# Fitting a minibinder to DNA primase

On DNA primase from Oscillatoriales, the surface covered by this minibinder runs across several strands and onto the loops and helices around them. It offers hydrophobic side chains to pack against, interspersed with polar and charged groups.

Target sequence: MISFLWLIQSAEFPNTMISEVHVLNSMKISSEFAVRLTRLNSNKMIRVIVFLETETEAQQKSPQEVQEIAENKLNNIRPILTKYQAELLSEHPNIFGSIGVNITVAGVYALLESPSVKMIMEDQGIFPR

Starting binder, with 63 residues and two helices: MSARGLTLADALRMREWFERRFDRRIRRMRERGVPEALVRNAEEHKRRVMEHFDRIVELYRQQ

A model of the two together, with the target as the first chain:
């Protein structure tokens, strides 16, 4: 009978569990999508909608300012996009500060860690231009 | 001036389109017997996305 004492003596357990719970509880993606991602090969290409973090100020003043902030945040994530062979589905973010991206599953996890990314949702052809 | 062809009507149309898609997906989850905790999480995700859209729509209304 493997006892609870074995788990207490393993110093690595708590940090790993906290990191995984934090990603799921961040609400950057739904739990249902997060579960589906864990079942996919990390190299599999998936199409997502990335909502860029445009509400860092207490108040937005115009739709143009939202798009300008989104452009800056897109530039912040470009190293991730390059590293994971991403394709942007448009040149610029839309009026909601979001952009379609085709990227690997590993790339989605990297995007979820970026403070420039507010939310990611799967794009199954429902994203209007 | 910057978003030529994009108006309040466009923003409202996009909002409506996403809302209907969220509702259809959530309805299908319930029909398939998806656990209620996952359905509620999907509803909360919908709420956050729709709140974001509502804030943007309000910016267009203020123009």
């Amino acid at each position: 009978m493997i006892s609870f004492l074995w788990l207490i003596q393993s110093a690595e357990f708590p940090n790993t569990m906290i990191s995984e719970v934090h990603v799921l509880n961040s609400m950057k993606i739904s739990s249902e999508f997060a579960v589906r991602l864990t079942r996919l090969n990390s190299n599999k290409m998936i199409r997502v909608i990335v909502f860029l973090e445009t509400e860092t100020e207490a108040q937005q003043k115009s739709p143009q300012e939202v798009q300008e902030i989104a452009e800056n945040k897109l530039n912040n994530i470009r190293p991730i996009l390059t590293k994971y062979q991403a394709e942007l589905l448009s040149e610029h973010p839309n009026i909601f500060g979001s952009i379609g991206v085709n990227i690997t599953v590993a790339g989605v996890y990297a995007l979820l860690e970026s403070p420039s990314v507010k939310m990611i949702m799967e794009d199954q052809g429902i994203f209007p231009r | 001036m910057s978003a030529r062809g994009l108006t309040l009507a466009d923003a409202l149309r996009m909002r409506e389109w996403f809302e209907r898609r969220f509702d259809r997906r959530i309805r299908r989850m319930r029909e398939r017997g998806v656990p209620e905790a996952l359905v509620r999480n999907a509803e909360e995700h919908k709420r956050r996305v729709m709140e974001h859209f509502d804030r943007i729509v309000e910016l267009y209304r203020q123009q």

The target's strands supply Ile49, Phe51, Met119 and Met121, one loop presents Ile95 and Phe96, and another carries Met27, Ile29 and Ser30. Its helices contribute Ser31, Glu32 and Pro63.

All structures and effects of substitutions described here are computed, not measured. Each design is built from and compared with the incumbent, the best binder so far.

## 1. Position 59

Relative to the starting binder, glutamate in place of Leu59 makes the predicted interaction much weaker. The leucine, on the second helix, lies against target Lys61 and Pro63. The variant cannot be placed reliably, but a charged carboxylate is probably a poor partner for the proline ring, even with a lysine nearby.

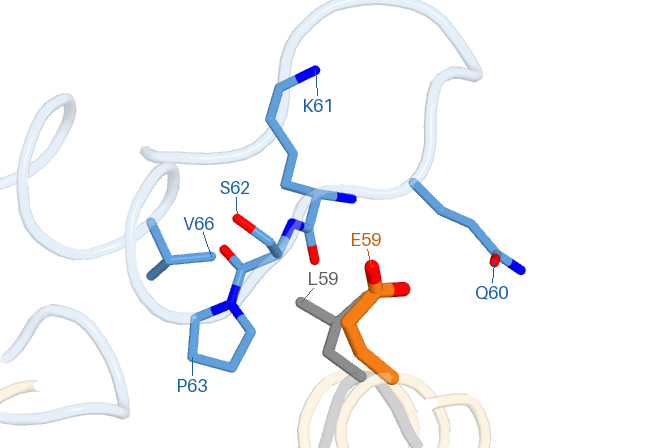
Glutamate (orange) in place of Leu59 (gray), with target residues including Lys61, Pro63 and Val66 in blue. These views use one predicted model apiece and draw its polar contacts as dashes; the text goes by what most predictions agree on, which may be fewer bonds.

## 2. Positions 6 and 60

With glutamate in place of Leu6 and serine in place of Tyr60, predicted affinity is reduced. Both original side chains touch target Ile95, and the tyrosine also meets Pro63. Lost hydrophobic cover is a plausible cause, though the new arrangement is uncertain and neither substitution can be blamed alone.

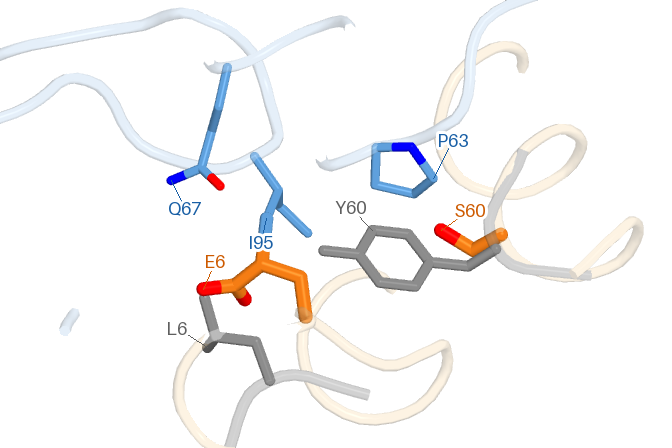
Glutamate in place of Leu6 and serine in place of Tyr60, near target Pro63, Gln67 and Ile95.

## 3. Position 63

As for serine in place of Gln63, the design is expected to bind about as well as before. Serine keeps the contact with target Pro63 but drops a hydrogen bond to Gln64, while binder Met29 picks up target Glu32. That terminal hydrogen bond appears dispensable, and the incumbent stays.

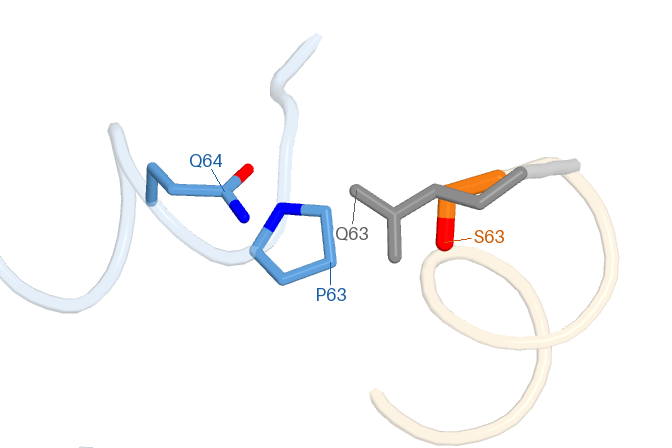
Serine in place of Gln63, beside target Pro63 and Gln64.

## 4. Position 11

If the binder acquires methionine in place of Ala11, the complex is predicted to be less stable. This first-helix alanine only grazes target Ile95 and Phe96. A longer side chain may lack room here, although there is no dependable model of the variant to confirm it.

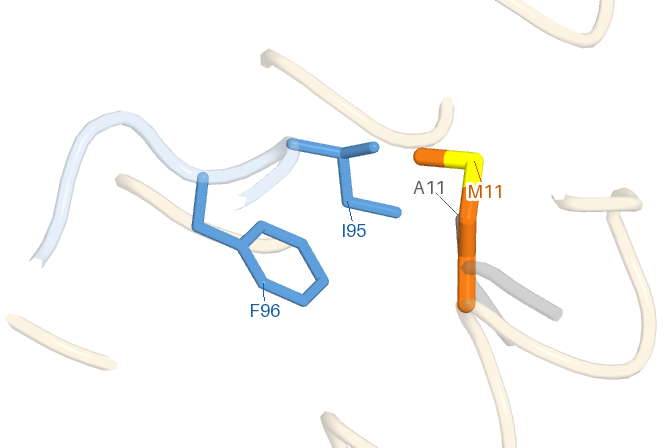
Methionine in place of Ala11, near target Ile95 and Phe96.

## 5. Positions 55 and 60

Given glycine in place of Arg55 and tryptophan in place of Tyr60, the binder's modelled hold stays about the same. Tryptophan covers target Pro63 and Ile95 as tyrosine does. Glycine gives up a salt bridge to target Glu55 but also removes a positive charge near target Lys118, which now hydrogen-bonds with binder His52. These effects may offset each other, and neither substitution is kept.

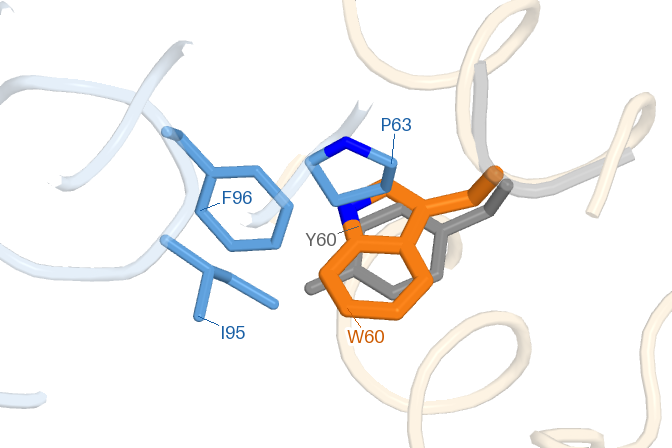
Tryptophan in place of Tyr60, with target Pro63, Ile95 and Phe96.

## 6. Positions 14 and 41

Compared with the incumbent, alanine in place of Met14 and histidine in place of Asn41 weaken the computed interaction. The methionine rests on target Ile95, Phe96 and Pro128, while the asparagine hydrogen-bonds to both the backbone and side chain of target Ser31. Disturbing either site could be costly, but the variant's own contacts are unresolved.

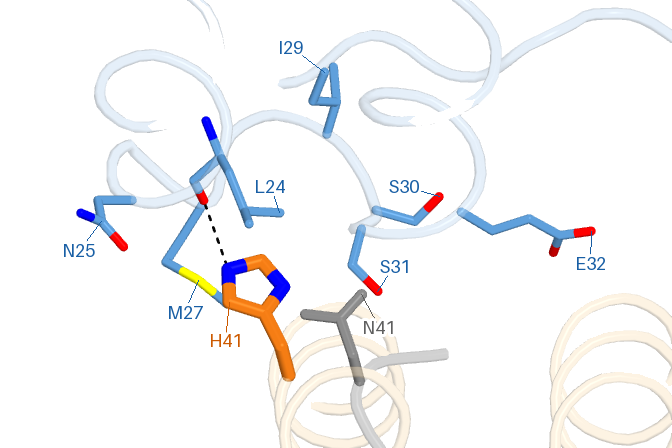
Histidine in place of Asn41, near target Ser30, Ser31 and Glu32.

## 7. Position 11

With leucine in place of Ala11, predicted affinity is sharply reduced. The alanine's light contact with target Ile95 and Phe96 gives way to a complex with no trustworthy geometry. Since methionine also loses here, small size seems to matter more than added hydrophobic surface.

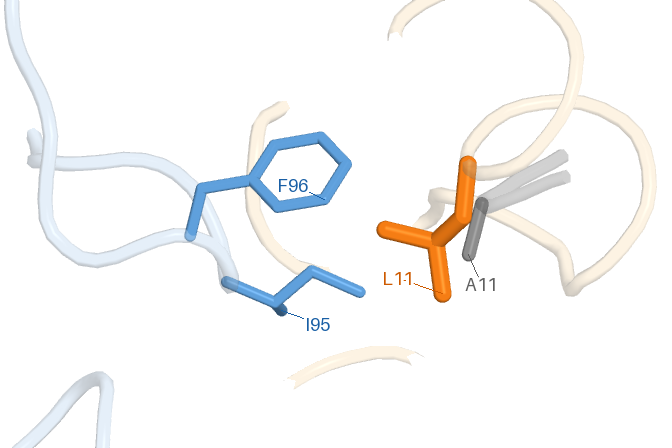
Leucine in place of Ala11, beside target Ile95 and Phe96.

## 8. Position 45

With phenylalanine in place of His45, the design ends up binding far better in the prediction. Histidine touches target Ile29 and Ser30; phenylalanine keeps both and also reaches Met119 and Met121. A nonpolar ring probably suits those flexible, sulfur-bearing side chains better than a polar imidazole does. This design becomes the incumbent.

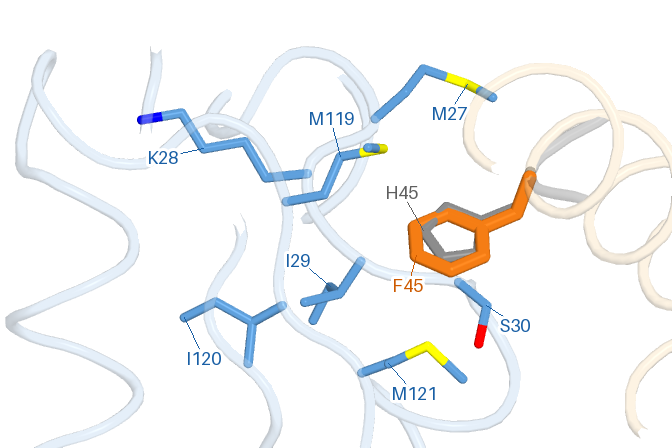
Phenylalanine in place of His45, with the old binder overlaid on the new pose, among target Ile29, Ser30, Met119 and Met121.

## 9. Position 41

Assuming the binder takes glutamine in place of Asn41, the modelled complex becomes much less stable. Glutamine still hydrogen-bonds to the side chain of target Ser31 but loses the bond to its backbone. The extra methylene likely puts the amide out of position, and a new contact between binder His52 and target Met119 does not compensate.

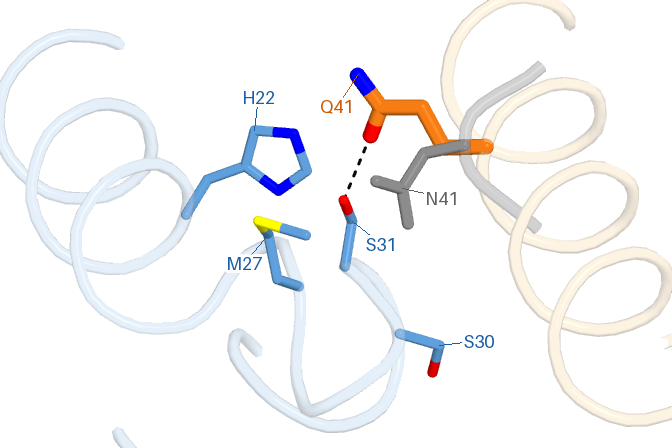
Glutamine in place of Asn41, with target Met27, Ser30 and Ser31.

## 10. Positions 14 and 53

With valine in place of Met14 and tyrosine in place of Phe53, the binder's hold is predicted to loosen. Valine retains the incumbent's contact with target Phe96 and adds Pro128. Tyrosine meets target Phe51 and Phe96 just as phenylalanine does, so the contacts do not explain the decline.

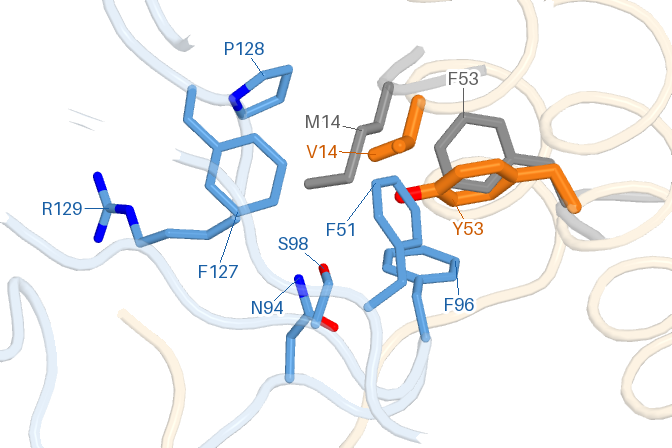
Valine in place of Met14 and tyrosine in place of Phe53, near target Phe51, Phe96 and Pro128.

## 11. Positions 53 and 55

Relative to the incumbent, tryptophan in place of Phe53 and leucine in place of Arg55 make the predicted interaction far weaker. No reliable pose emerges. The larger ring may crowd target Phe51 and Phe96, where the phenylalanine sits, and leucine cannot form the salt bridge to target Glu55. Their shares of the loss cannot be separated.

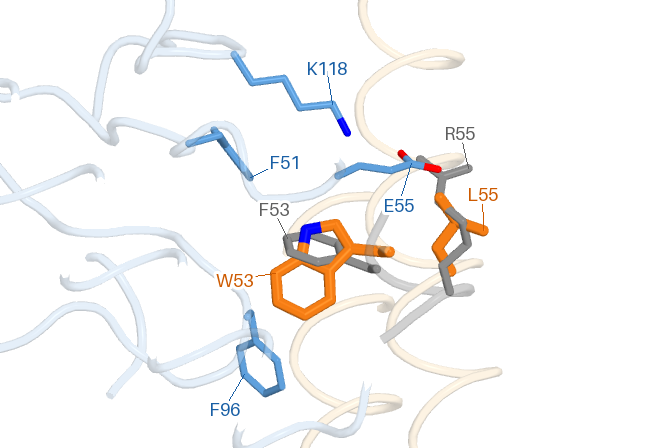
Tryptophan in place of Phe53 and leucine in place of Arg55, with target Phe51, Glu55, Phe96 and Lys118.

## 12. Position 35

Computed affinity with lysine in place of Pro35 is essentially unchanged. The proline, in the loop between the binder's helices, touches target Trp6, whereas lysine finds no lasting partner. Elsewhere, binder Arg25 gains a hydrogen bond to target Gln124. The loop contact looks peripheral, and the incumbent stands.

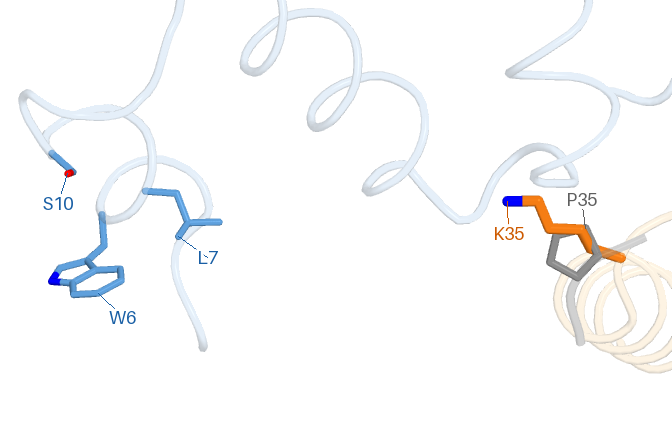
Lysine in place of Pro35, near target Trp6, Leu7 and Ser10.

## 13. Positions 45 and 55

As for glutamine in place of both Phe45 and Arg55, the design is expected to bind much worse. Binder Gln45 keeps target Ser30 and Met119 but loses Ile29 and Met121. Binder Gln55 merely brushes target Glu55, without the salt bridge. Design 8 suggests that losing the ring matters, though both substitutions may contribute.

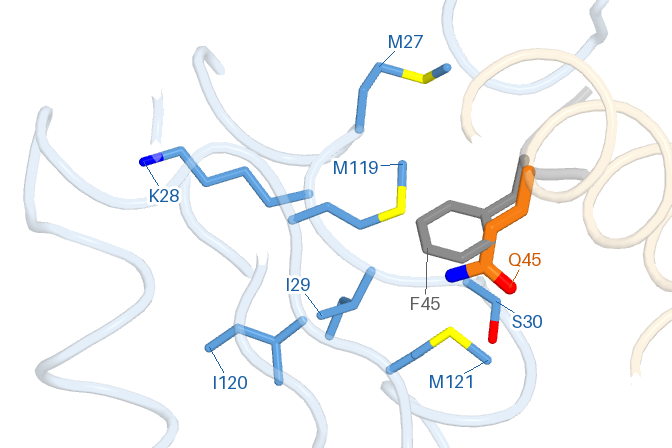
Glutamine in place of Phe45, among target Ile29, Ser30, Met119 and Met121.

## 14. Position 53

If the binder acquires alanine in place of Phe53, the complex is predicted to be more stable. Alanine lets go of target Phe51 but still touches Phe96. Binder Arg15 and Phe18 now reach that same Phe96, while binder Trp17 loses target Ile126. Removing a bulky ring may let the first helix settle against the target's loop. This design is the new incumbent, carrying Phe45 and Ala53.

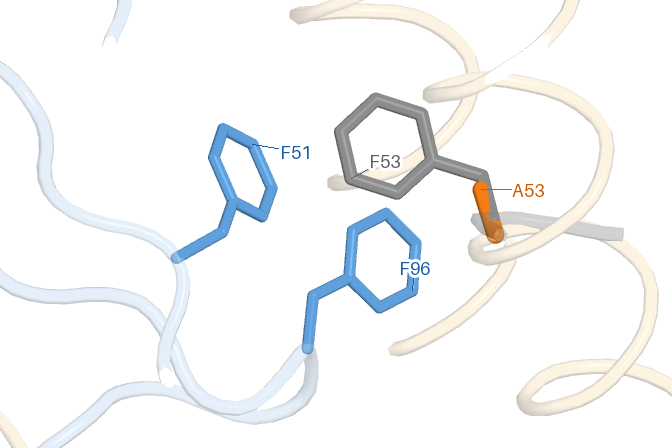
Alanine in place of Phe53, beside target Phe51 and Phe96.

## 15. Position 59

Given phenylalanine in place of Leu59, the binder's modelled hold loosens greatly. The incumbent's leucine touches target Pro63, and the ring adds Lys61 and Ser62. Other contacts shift: binder Arg21 and His52 gain partners, while binder Glu44, Arg55 and Gln63 lose their packing against target Met27, Glu55 and Pro63, respectively. The ring may be gaining local contact at the expense of the wider fit.

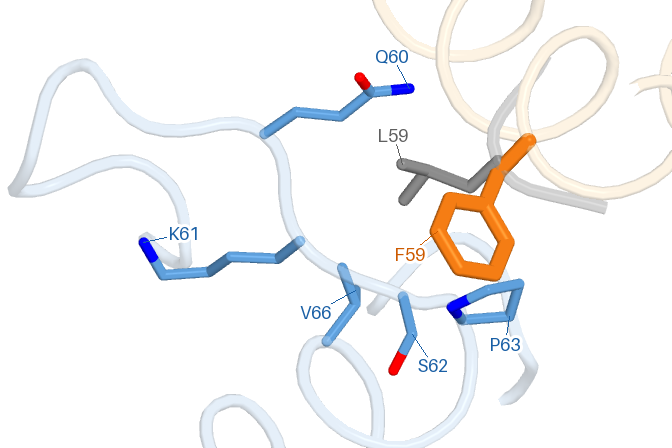
Phenylalanine in place of Leu59, with target Lys61, Ser62 and Pro63.

## 16. Positions 6 and 22

Compared with the incumbent, alanine in place of Leu6 and leucine in place of Phe22 strengthen the predicted interaction. The smaller side chains keep their respective target partners, Ile95 and Met121. Binder Met1 now also touches target Ile95, and binder Ala3 meets target Gln64, adding a backbone hydrogen bond. The binder's N-terminus may be lying closer to the target, but the credit belongs to the pair, and both pass into the incumbent.

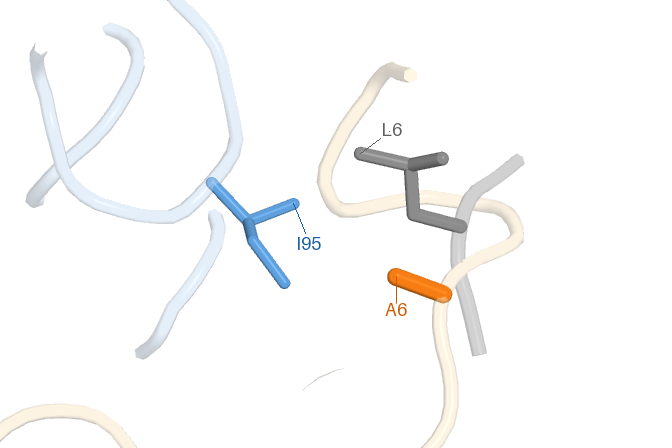
Alanine in place of Leu6, beside target Ile95.

## 17. Position 15

With glutamate in place of Arg15, predicted affinity is about the same. Either side chain leans on target Phe96, suggesting that this contact depends on the aliphatic stem more than on the charge. The backbone hydrogen bond between binder Ala3 and target Gln64 is lost, and the substitution is not carried forward.

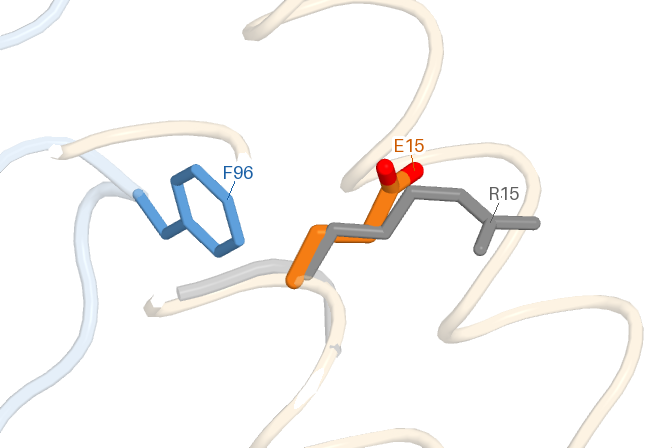
Glutamate in place of Arg15, beside target Phe96.

## What the target wants

The best binder overall is design 16, predicted to bind far better than the start. It has alanine in place of Leu6, leucine in place of Phe22, phenylalanine in place of His45 and alanine in place of Phe53.

Final sequence: MSARGATLADALRMREWFERRLDRRIRRMRERGVPEALVRNAEEFKRRVMEHADRIVELYRQQ

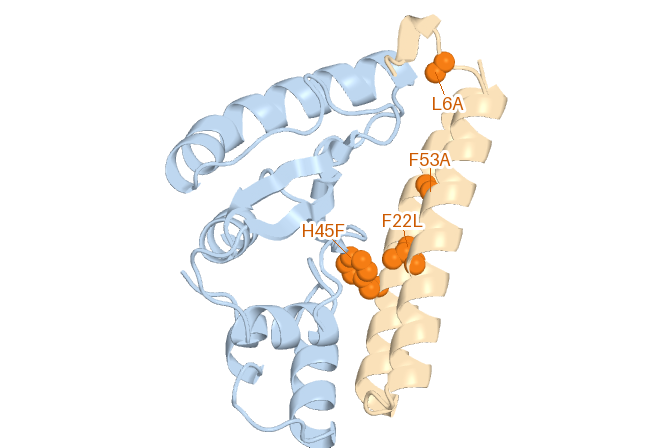
The whole final complex, with the target in pale blue, the binder in pale orange and side chains that differ from the start as orange spheres.

The predictions favor a hydrophobic center built from side chains of well-matched size. Binder position 45 does best with a nonpolar aromatic ring spanning target Ile29, Met119 and Met121. Around target Ile95 and Phe96, they favor alanine at binder positions 11 and 53, with Met14, Phe18 and Ile56 supplying the bulk. Smaller nonpolar residues at binder positions 6 and 22 are favored as a pair.

Toward the edges, the predictions favor binder Asn41 for its hydrogen bonds to target Ser31, and binder Leu59 with an aromatic residue at 60 against target Pro63. Binder positions 15, 35 and 63 tolerate the substitutions tried.

They argue against extra bulk at binder position 11, a longer amide at 41, polar side chains at 45, large rings at 53, and either glutamate or phenylalanine at 59.